Interviewer: What surface of the target, a winged helix DNA-binding protein from Ktedonobacterales, does this nanobody cover?

Designer: A mostly helical patch that mixes hydrophobic and charged side chains. All the structures and binding effects here come from computation, and none from laboratory measurement.

Interviewer: The target sequence is: MQLAEQIRYLMLAVQREGNRYFNDALRPLDLTAAQAEVLRVLQEYQPISLGELGNLLVCEHGSPSRLVNGLVTMGLVERVTSKRDGRYVTLTLTELGKERAEVVVQIEAKMDEQIMELIEHASIEPLLEVFWRYIEDRPSGLALARRTKWHVPHRDAAHKEASHAD

The starting binder, numbered sequentially rather than by an antibody scheme, is: QVQLQESGGGLVQPGGSLRLSCAASGRTISTDSMSWFRQAPGKEREFVAVAIGSSGNTFYADSVQGRFTVSRDDAKNTVYLQMNSLKPEDTAVYYCAIQVKLSSGEYALYWGQGTQVTVSA

Co-folded model of the target and the binder:
């Protein structure tokens, strides 16, 4: 009980302080953390649909349509209709959007350096494994697992076959 | 209404330096975000550097970090790109661009005509 409560509050505090730091760093760009994530996902996966984008986002639950509309208004994202199917719309970065995505990369790199300094010699792998067990079947864990560069250390077929305990 | 004119390009040997200028007219640019992009033959235009709005924070592409510096002279309504330690892969047409926030709250992006930089032995 007391240890689980400590873990729950530490995770909440780390997430809140990390978000505050990241949003403070993004403020000169007029970007939120969720908007920055969209730019980074499009940088790697464009062209993609709104639905495909929603499946990749961690910071946004549900439809990202308002988030994308804001980025279109800012001139960072454009909608492109398919030549073969005029009902399909894909999302791509504009020239300015590509520039902003590169700036976001640099802000992320500074944050990552600070994180690595905090954990420099610690054995962090057991903690990462616990984090993955918690989120792996949840929407944000599934979104992370869909990203091609992401390693999912705990996932195997034996875990899925334990469903007989109905 | 804003017009941007780049200058200062030319031929330079590897390891050399150039200073590009982007002179603006039709608008005072002191609070605008000003960017440099470049396009090599047969390649897509790519980000080089930006000076963000009134904050003045600067950011650079990885390929130019530590070698290029963006600055501005508000009295001349001009933005500069100082390019040091030039390499053959820096050969491109360099463009400046300005991001203007309109009264509607929308952003508009304006481009200059470009200036050629060639780095060859």
């Amino acid at each position: 009980m007391q240890l689980a409560e400590q873990i729950r509050y530490l995770m909440l505090a780390v997430q809140r302080e990390g978000n505050r730091y990241f949003n403070d760093a993004l403020r000169p760009l007029d970007l939120t953390a969720a908007q920055a994530e969209v730019l980074r996902v499009l940088q790697e996966y464009q062209p993609i649909s709104l639905g495909e984008l929603g499946n990749l986002l961690v910071c946004e639950h549900g439809s990202p349509s308002r988030l994308v509309n804001g980025l279109v208004t800012m001139g960072l994202v454009e909608r492109v209709t398919s030549k073969r199917d005029g009902r399909y719309v894909t999302l791509t970065l504009t020239e300015l959007g590509k520039e902003r995505a590169e700036v976001v990369v640099q802000i992320e790199a500074k944050m990552d350096e600070q994180i690595m300094e905090l954990i420099e010699h610690a054995s962090i792998e057991p903690l990462l494994e616990v984090f993955w067990r918690y989120i792996e079947d949840r929407p944000s864990g599934l979104a992370l697992a869909r990203r091609t560069k992401w390693h999912v250390p705990h996932r195997d077929a034996a875990h899925k076959e334990a469903s007989h305990a109905d | 209404q804003v017009q941007l004119q780049e200058s200062g390009g030319g031929l330079v040997q590897p390891g050399g330096s150039l200073r590009l200028s982007c002179a603006a007219s039709g608008r005072t640019i002191s609070t605008d975000s000003m960017s440099w992009f470049r396009q090599a033959p047969g390649k897509e235009r790519e980000f080089v550097a930006v000076a963000i709005g009134s904050s003045g924070n600067t950011f650079y592409a990885d390929s130019v970090q530590g070698r290029f510096t963006v600055s501005r002279d508000d009295a001349k309504n001009t933005v500069y790109l100082q390019m040091n330690s030039l390499k053959p892969e820096d050969t491109a047409v360099y463009y400046c661009a300005i991001q203007v926030k309109l009264s509607s709250g929308e952003y508009a992006l304006y481009w200059g005509q470009g200036t050629q930089v060639t780095v060859s032995a």

The first variant changes serine 35 to arginine, valine 50 to proline and isoleucine 52 to valine. Ser35 grazes the target's Glu99, Val50 rests against it, and Ile52 lies on the target's Pro28 and Leu29. Is complex formation favoured or disfavoured?

Designer: Disfavoured, in the prediction, and no reliable pose emerges. Proline may distort the CDR2 strand, or arginine may crowd the interface, but the three replacements can't be separated. The starting design remains the current lead.

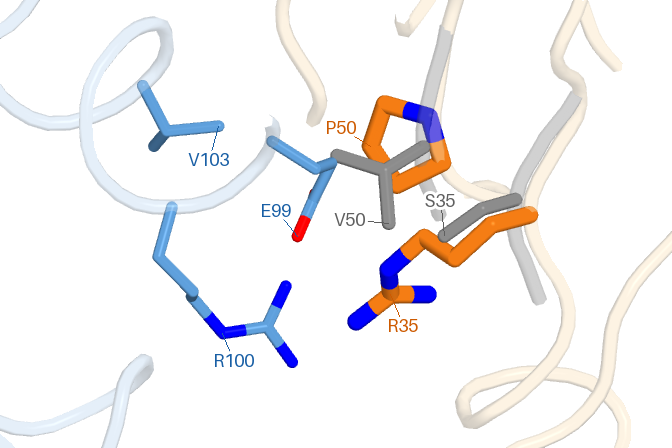
Serine 35 to arginine and valine 50 to proline, overlaid on the earlier pose near the target's Glu99, Arg100 and Val103, with old side chains gray, new ones orange and target residues blue. The close-ups each come from a single predicted structure, whose polar contacts are dashed; the description keeps to bonds found in a majority of the models.

Interviewer: In CDR2, Phe59 sits against the target's Val103, Gln106 and Ile107. How would you characterise phenylalanine 59 to valine?

Designer: Impaired binding is predicted, and the binder's placement becomes uncertain. Valine is hydrophobic too, but probably too short to span those residues.

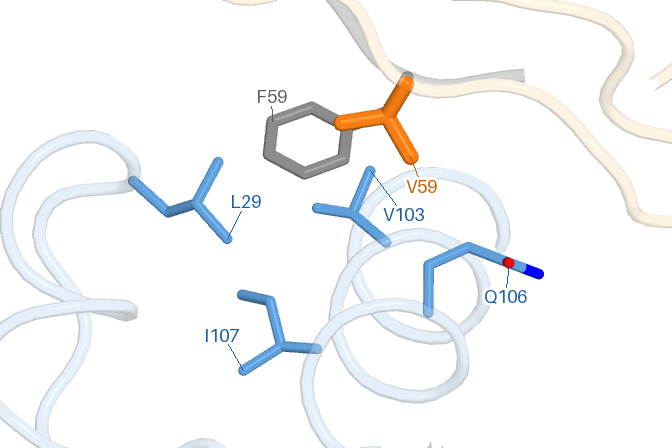
Phenylalanine 59 to valine, with the target's Leu29, Val103, Gln106 and Ile107.

Interviewer: Take valine 50 to glutamate, isoleucine 52 to valine and leucine 109 to isoleucine. The first two positions meet the target's Glu99 and its Pro28 and Leu29, while Leu109 brushes its Leu96. Should this bind worse than the current lead?

Designer: Yes, far worse by prediction, with no trustworthy pose. A glutamate facing the target's Glu99 could be repelled, though the other replacements may contribute.

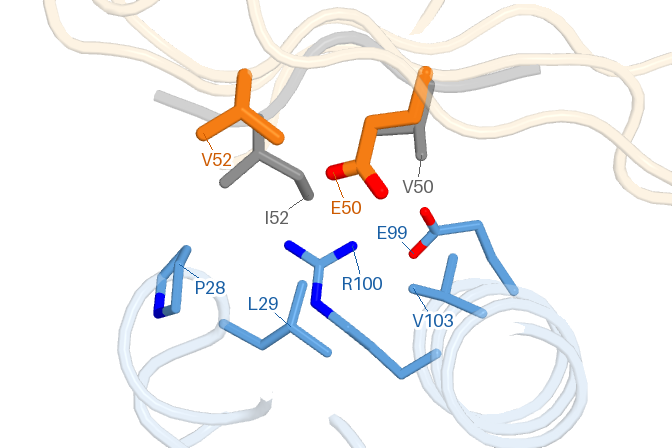
Valine 50 to glutamate and isoleucine 52 to valine, overlaid on the earlier pose beside the target's Pro28, Leu29, Glu99, Arg100 and Val103.

Interviewer: Tyr107 in CDR3 hydrogen-bonds to the target's Asp30 and leans on its Met74. Is tyrosine 107 to methionine neutral?

Designer: No, it's predicted to be detrimental, and the pose is unresolved. Methionine offers hydrophobic surface but lacks the ring and the hydroxyl that presumably serves Asp30.

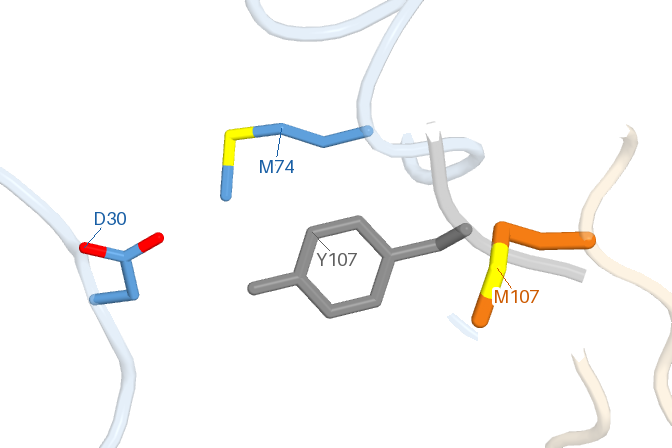
Tyrosine 107 to methionine, with the target's Asp30 and Met74.

Interviewer: Does isoleucine 52 to glutamate, at the contact with the target's Pro28 and Leu29, favour or disfavour the complex?

Designer: It strongly disfavours the modelled complex, leaving no dependable arrangement. Burying a carboxylate against those nonpolar residues is likely to be costly.

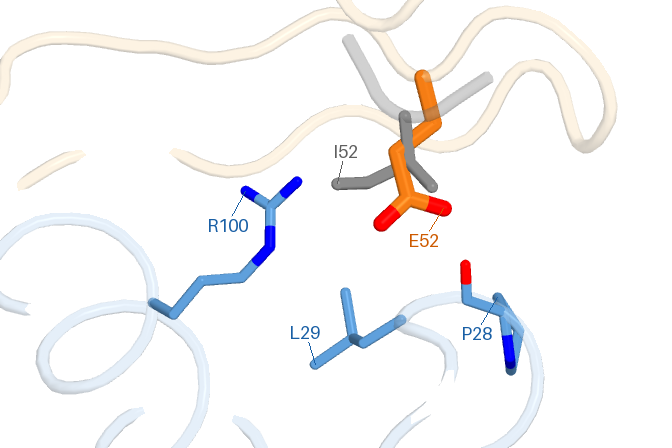
Isoleucine 52 to glutamate, overlaid on the earlier pose near the target's Pro28, Leu29 and Arg100.

Interviewer: Back to the residue touching the target's Asp30 and Met74. What is the outcome of tyrosine 107 to arginine?

Designer: Weaker predicted binding, without a settled pose. Arginine could in principle pair with Asp30, but with methionine also losing, I infer that the site prefers a ring and a hydrogen-bond donor together.

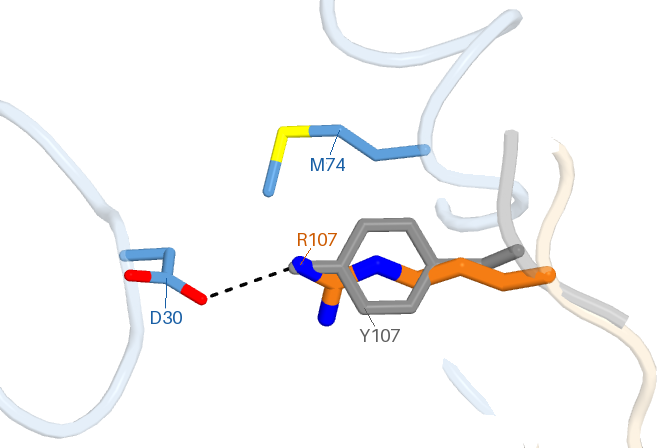
Tyrosine 107 to arginine, with the target's Asp30 and Met74.

Interviewer: Now asparagine 57 to serine, glutamine 99 to arginine and glutamate 106 to proline. The binder's Asn57 and Glu106 only skim the target's Pro28 and Thr73, respectively. Its Gln99 contacts the target's Leu96 and hydrogen-bonds to Arg100. Should this variant bind worse?

Designer: Yes, it's expected to, and its docking is unclear. Arginine brings positive charge near the target's Arg100, and proline constrains CDR3, but this variant can't apportion the blame.

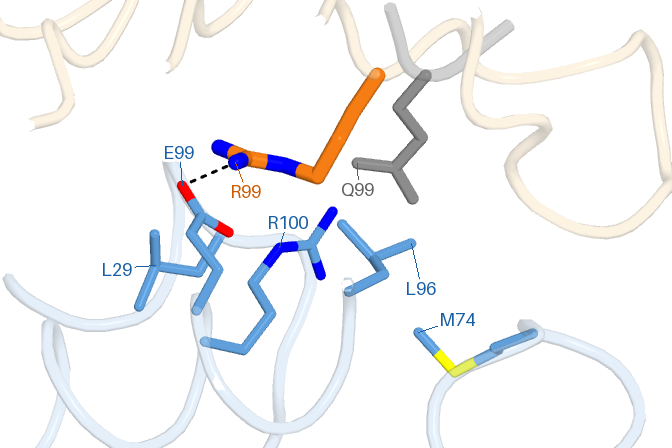
Glutamine 99 to arginine, with the target's Leu29, Met74, Leu96, Glu99 and Arg100.

Interviewer: Consider serine 35 to glycine, glutamine 99 to serine and leucine 109 to tyrosine. Ser35 lightly meets the target's Glu99, Gln99 engages its Leu96 and Arg100, and Leu109 grazes its Leu96. Is that combination neutral?

Designer: No, it's computed to be very detrimental, with no credible pose. Two side chains shrink while another grows, which may spoil the fit around the target's Leu96.

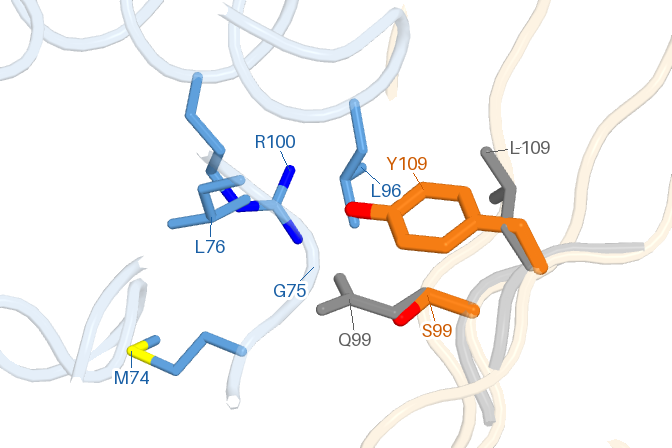
Leucine 109 to tyrosine and glutamine 99 to serine, overlaid on the earlier pose by the target's Met74, Gly75, Leu76, Leu96 and Arg100.

Interviewer: Is the complex favoured by phenylalanine 59 to arginine, where the ring covers the target's Val103, Gln106 and Ile107?

Designer: It's heavily disfavoured in the prediction, and the binder finds no convincing position. Valine probably gives too little coverage, whereas arginine puts a charge on a largely hydrophobic patch.

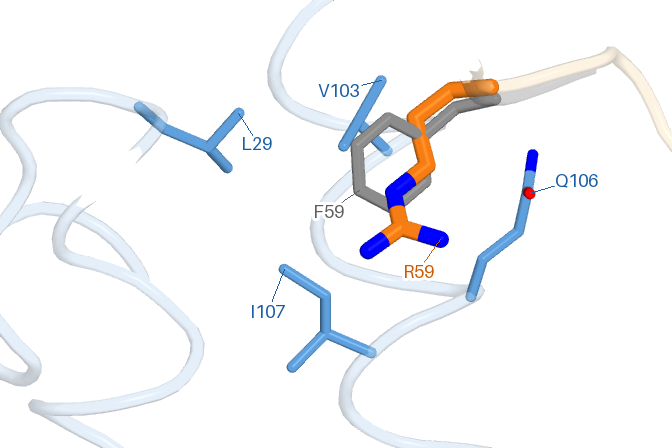
Phenylalanine 59 to arginine, overlaid on the earlier pose with the target's Leu29, Val103, Gln106 and Ile107.

Interviewer: How about glutamine 99 to arginine alone, at the contact with the target's Leu96 and Arg100?

Designer: Impaired binding in the model, again with an uncertain pose. So this replacement is harmful by itself, plausibly through repulsion from Arg100.

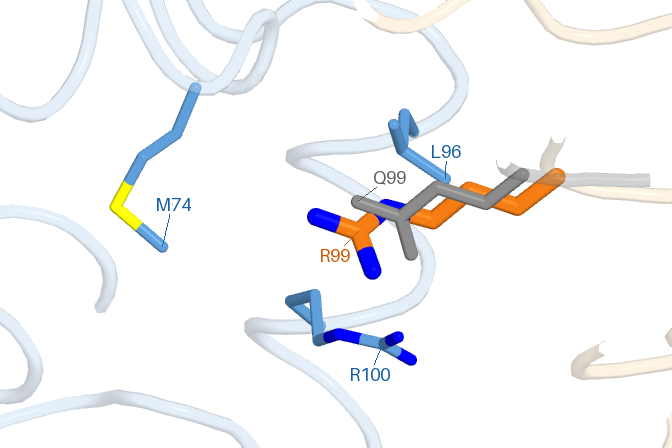
Glutamine 99 to arginine, with the target's Met74, Leu96 and Arg100.

Interviewer: The binder's Asn57 just reaches the target's Pro28. Should asparagine 57 to leucine bind worse than the current lead?

Designer: No, it's predicted to bind better, and it becomes the current lead. Leu57 settles against Pro28, whose nonpolar ring probably suits a hydrocarbon side chain better than an amide.

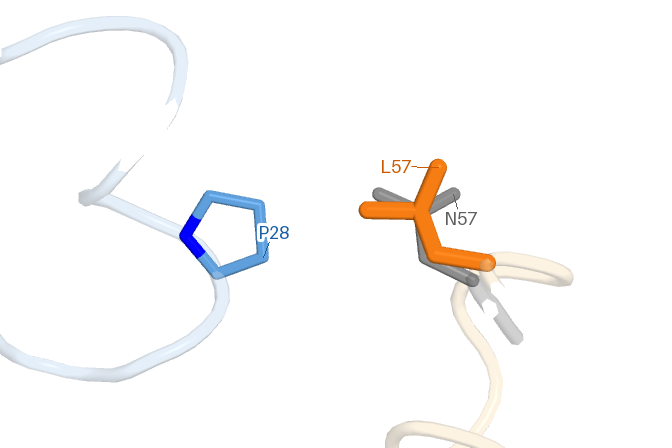
Asparagine 57 to leucine, with the target's Pro28.

Interviewer: Its neighbour Thr58 has no lasting contact with the target. Is threonine 58 to lysine neutral?

Designer: No, the prediction is beneficial, so Lys58 joins Leu57 in the current lead. Lysine makes no lasting contact either, and the binder's Phe37 loses its contact with the target's Glu99. The contacts don't explain this gain.

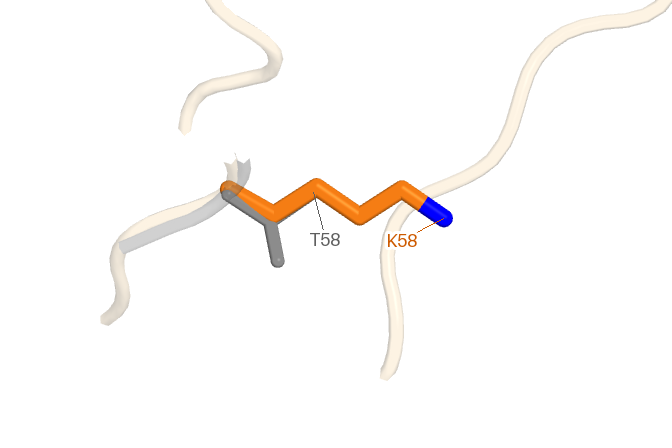
Threonine 58 to lysine, with no target residue close enough to draw.

Interviewer: In this lead, the binder's Gln99 touches the target's Leu96 and hydrogen-bonds to both its Glu99 and Arg100. Is the complex favoured or disfavoured by glutamine 99 to histidine?

Designer: Strongly disfavoured, as modelled. Histidine keeps the Leu96 contact and the Arg100 bond, and the binder's Ser55 gains contact with the target's Pro28. However, the binder's positions 99 and 35 both lose hydrogen bonds to the target's Glu99. Leaving that carboxylate without these partners may be the cost.

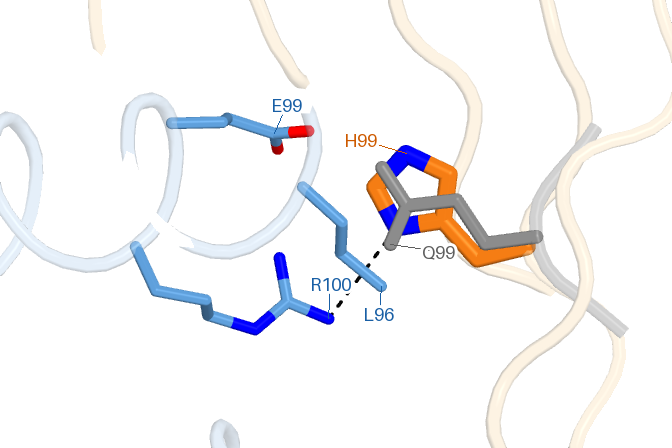
Glutamine 99 to histidine, with the target's Leu96, Glu99 and Arg100.

Interviewer: Characterise serine 33 to aspartate, glutamine 99 to tyrosine and glycine 105 to arginine. Ser33 in CDR1 has no persistent contact, Gln99 meets the target's Leu96, Glu99 and Arg100, and Gly105 skims its Thr73 and Met74.

Designer: Improved predicted binding, making this the current lead. Asp33 forms a salt bridge with the target's Arg100. Tyr99 lies against Leu96 and Arg100 and hydrogen-bonds to the Met74 backbone, while Arg105 only brushes Thr73.

Elsewhere, the binder's Phe37 regains the target's Glu99. Its Tyr107 picks up Thr73 but loses Leu96 and a backbone bond to Met74, and its Trp111 leaves the target's Glu95. The new interactions may outweigh the losses, including glutamine's hydrogen bonds, but no single replacement can be credited from this variant.

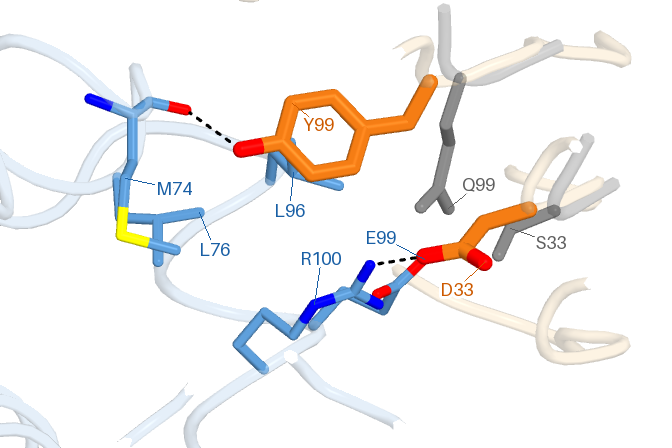
Glutamine 99 to tyrosine and serine 33 to aspartate, with the target's Met74, Leu76, Leu96, Glu99 and Arg100.

Interviewer: With Arg105 only brushing the target's Thr73, should arginine 105 to glycine bind worse?

Designer: Yes, much worse in the prediction, so arginine stays. Glycine makes no stable contact, and the binder's Ser35 loses its hydrogen bond to the target's Glu99. Arg105 matters in this background, although its own contact hardly explains why. Perhaps glycine loosens CDR3.

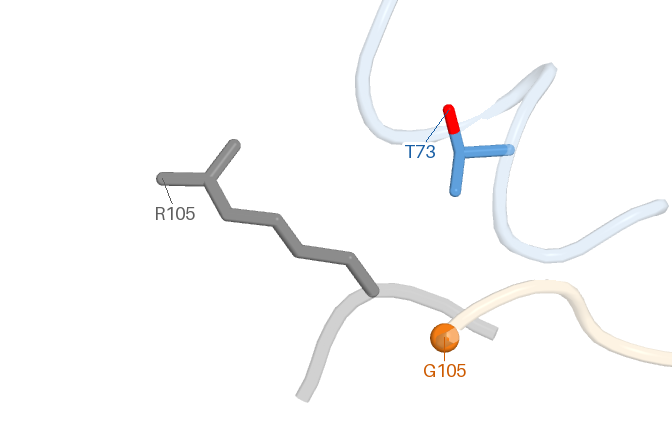
Arginine 105 to glycine, with the target's Thr73.

Interviewer: Which design is best overall?

Designer: The one carrying Asp33, Leu57, Lys58, Tyr99 and Arg105. It has a confidently modelled interface and is predicted to bind far better than the start.

Its sequence is: QVQLQESGGGLVQPGGSLRLSCAASGRTISTDDMSWFRQAPGKEREFVAVAIGSSGLKFYADSVQGRFTVSRDDAKNTVYLQMNSLKPEDTAVYYCAIYVKLSSREYALYWGQGTQVTVSA

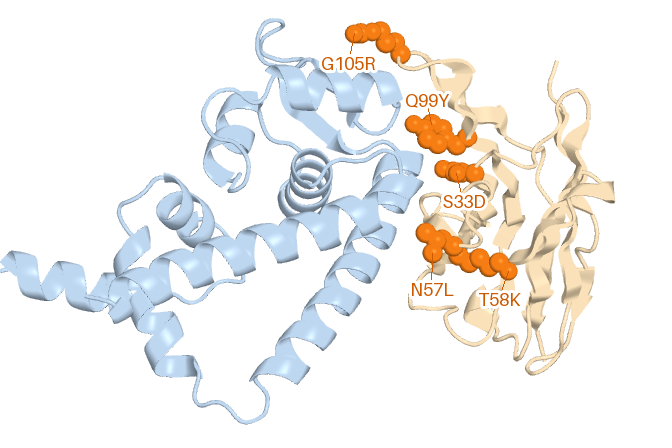
The whole final complex, with the target pale blue, the binder pale orange and side chains that differ from the start as orange spheres.

Interviewer: What does this target want from a binder?

Designer: The predictions favour hydrophobic coverage from CDR2: Ile52 and Leu57 around the target's Pro28, and a large ring at binder position 59 over its Val103 and Ile107. In CDR3, they favour Tyr107 by the target's Asp30 and Met74, and Arg105, along with Tyr99 and CDR1's Asp33 as part of the same combination. Lys58 helps for unclear reasons.

In the final model, the binder's Ser35, Phe37, Phe47 and Val50 surround the target's Glu99, and its Glu44, Arg45 and Lys101 form salt bridges with the target's Lys98, Glu95 and Asp30, respectively. None of these is tested alone.

On the binder, the predictions argue against glutamate at 52, valine or arginine at 59, arginine or histidine at 99, methionine or arginine at 107, and restoring glycine at 105. They also suggest protecting Ser35's hydrogen bond to the target's Glu99, since two large setbacks coincide with its loss.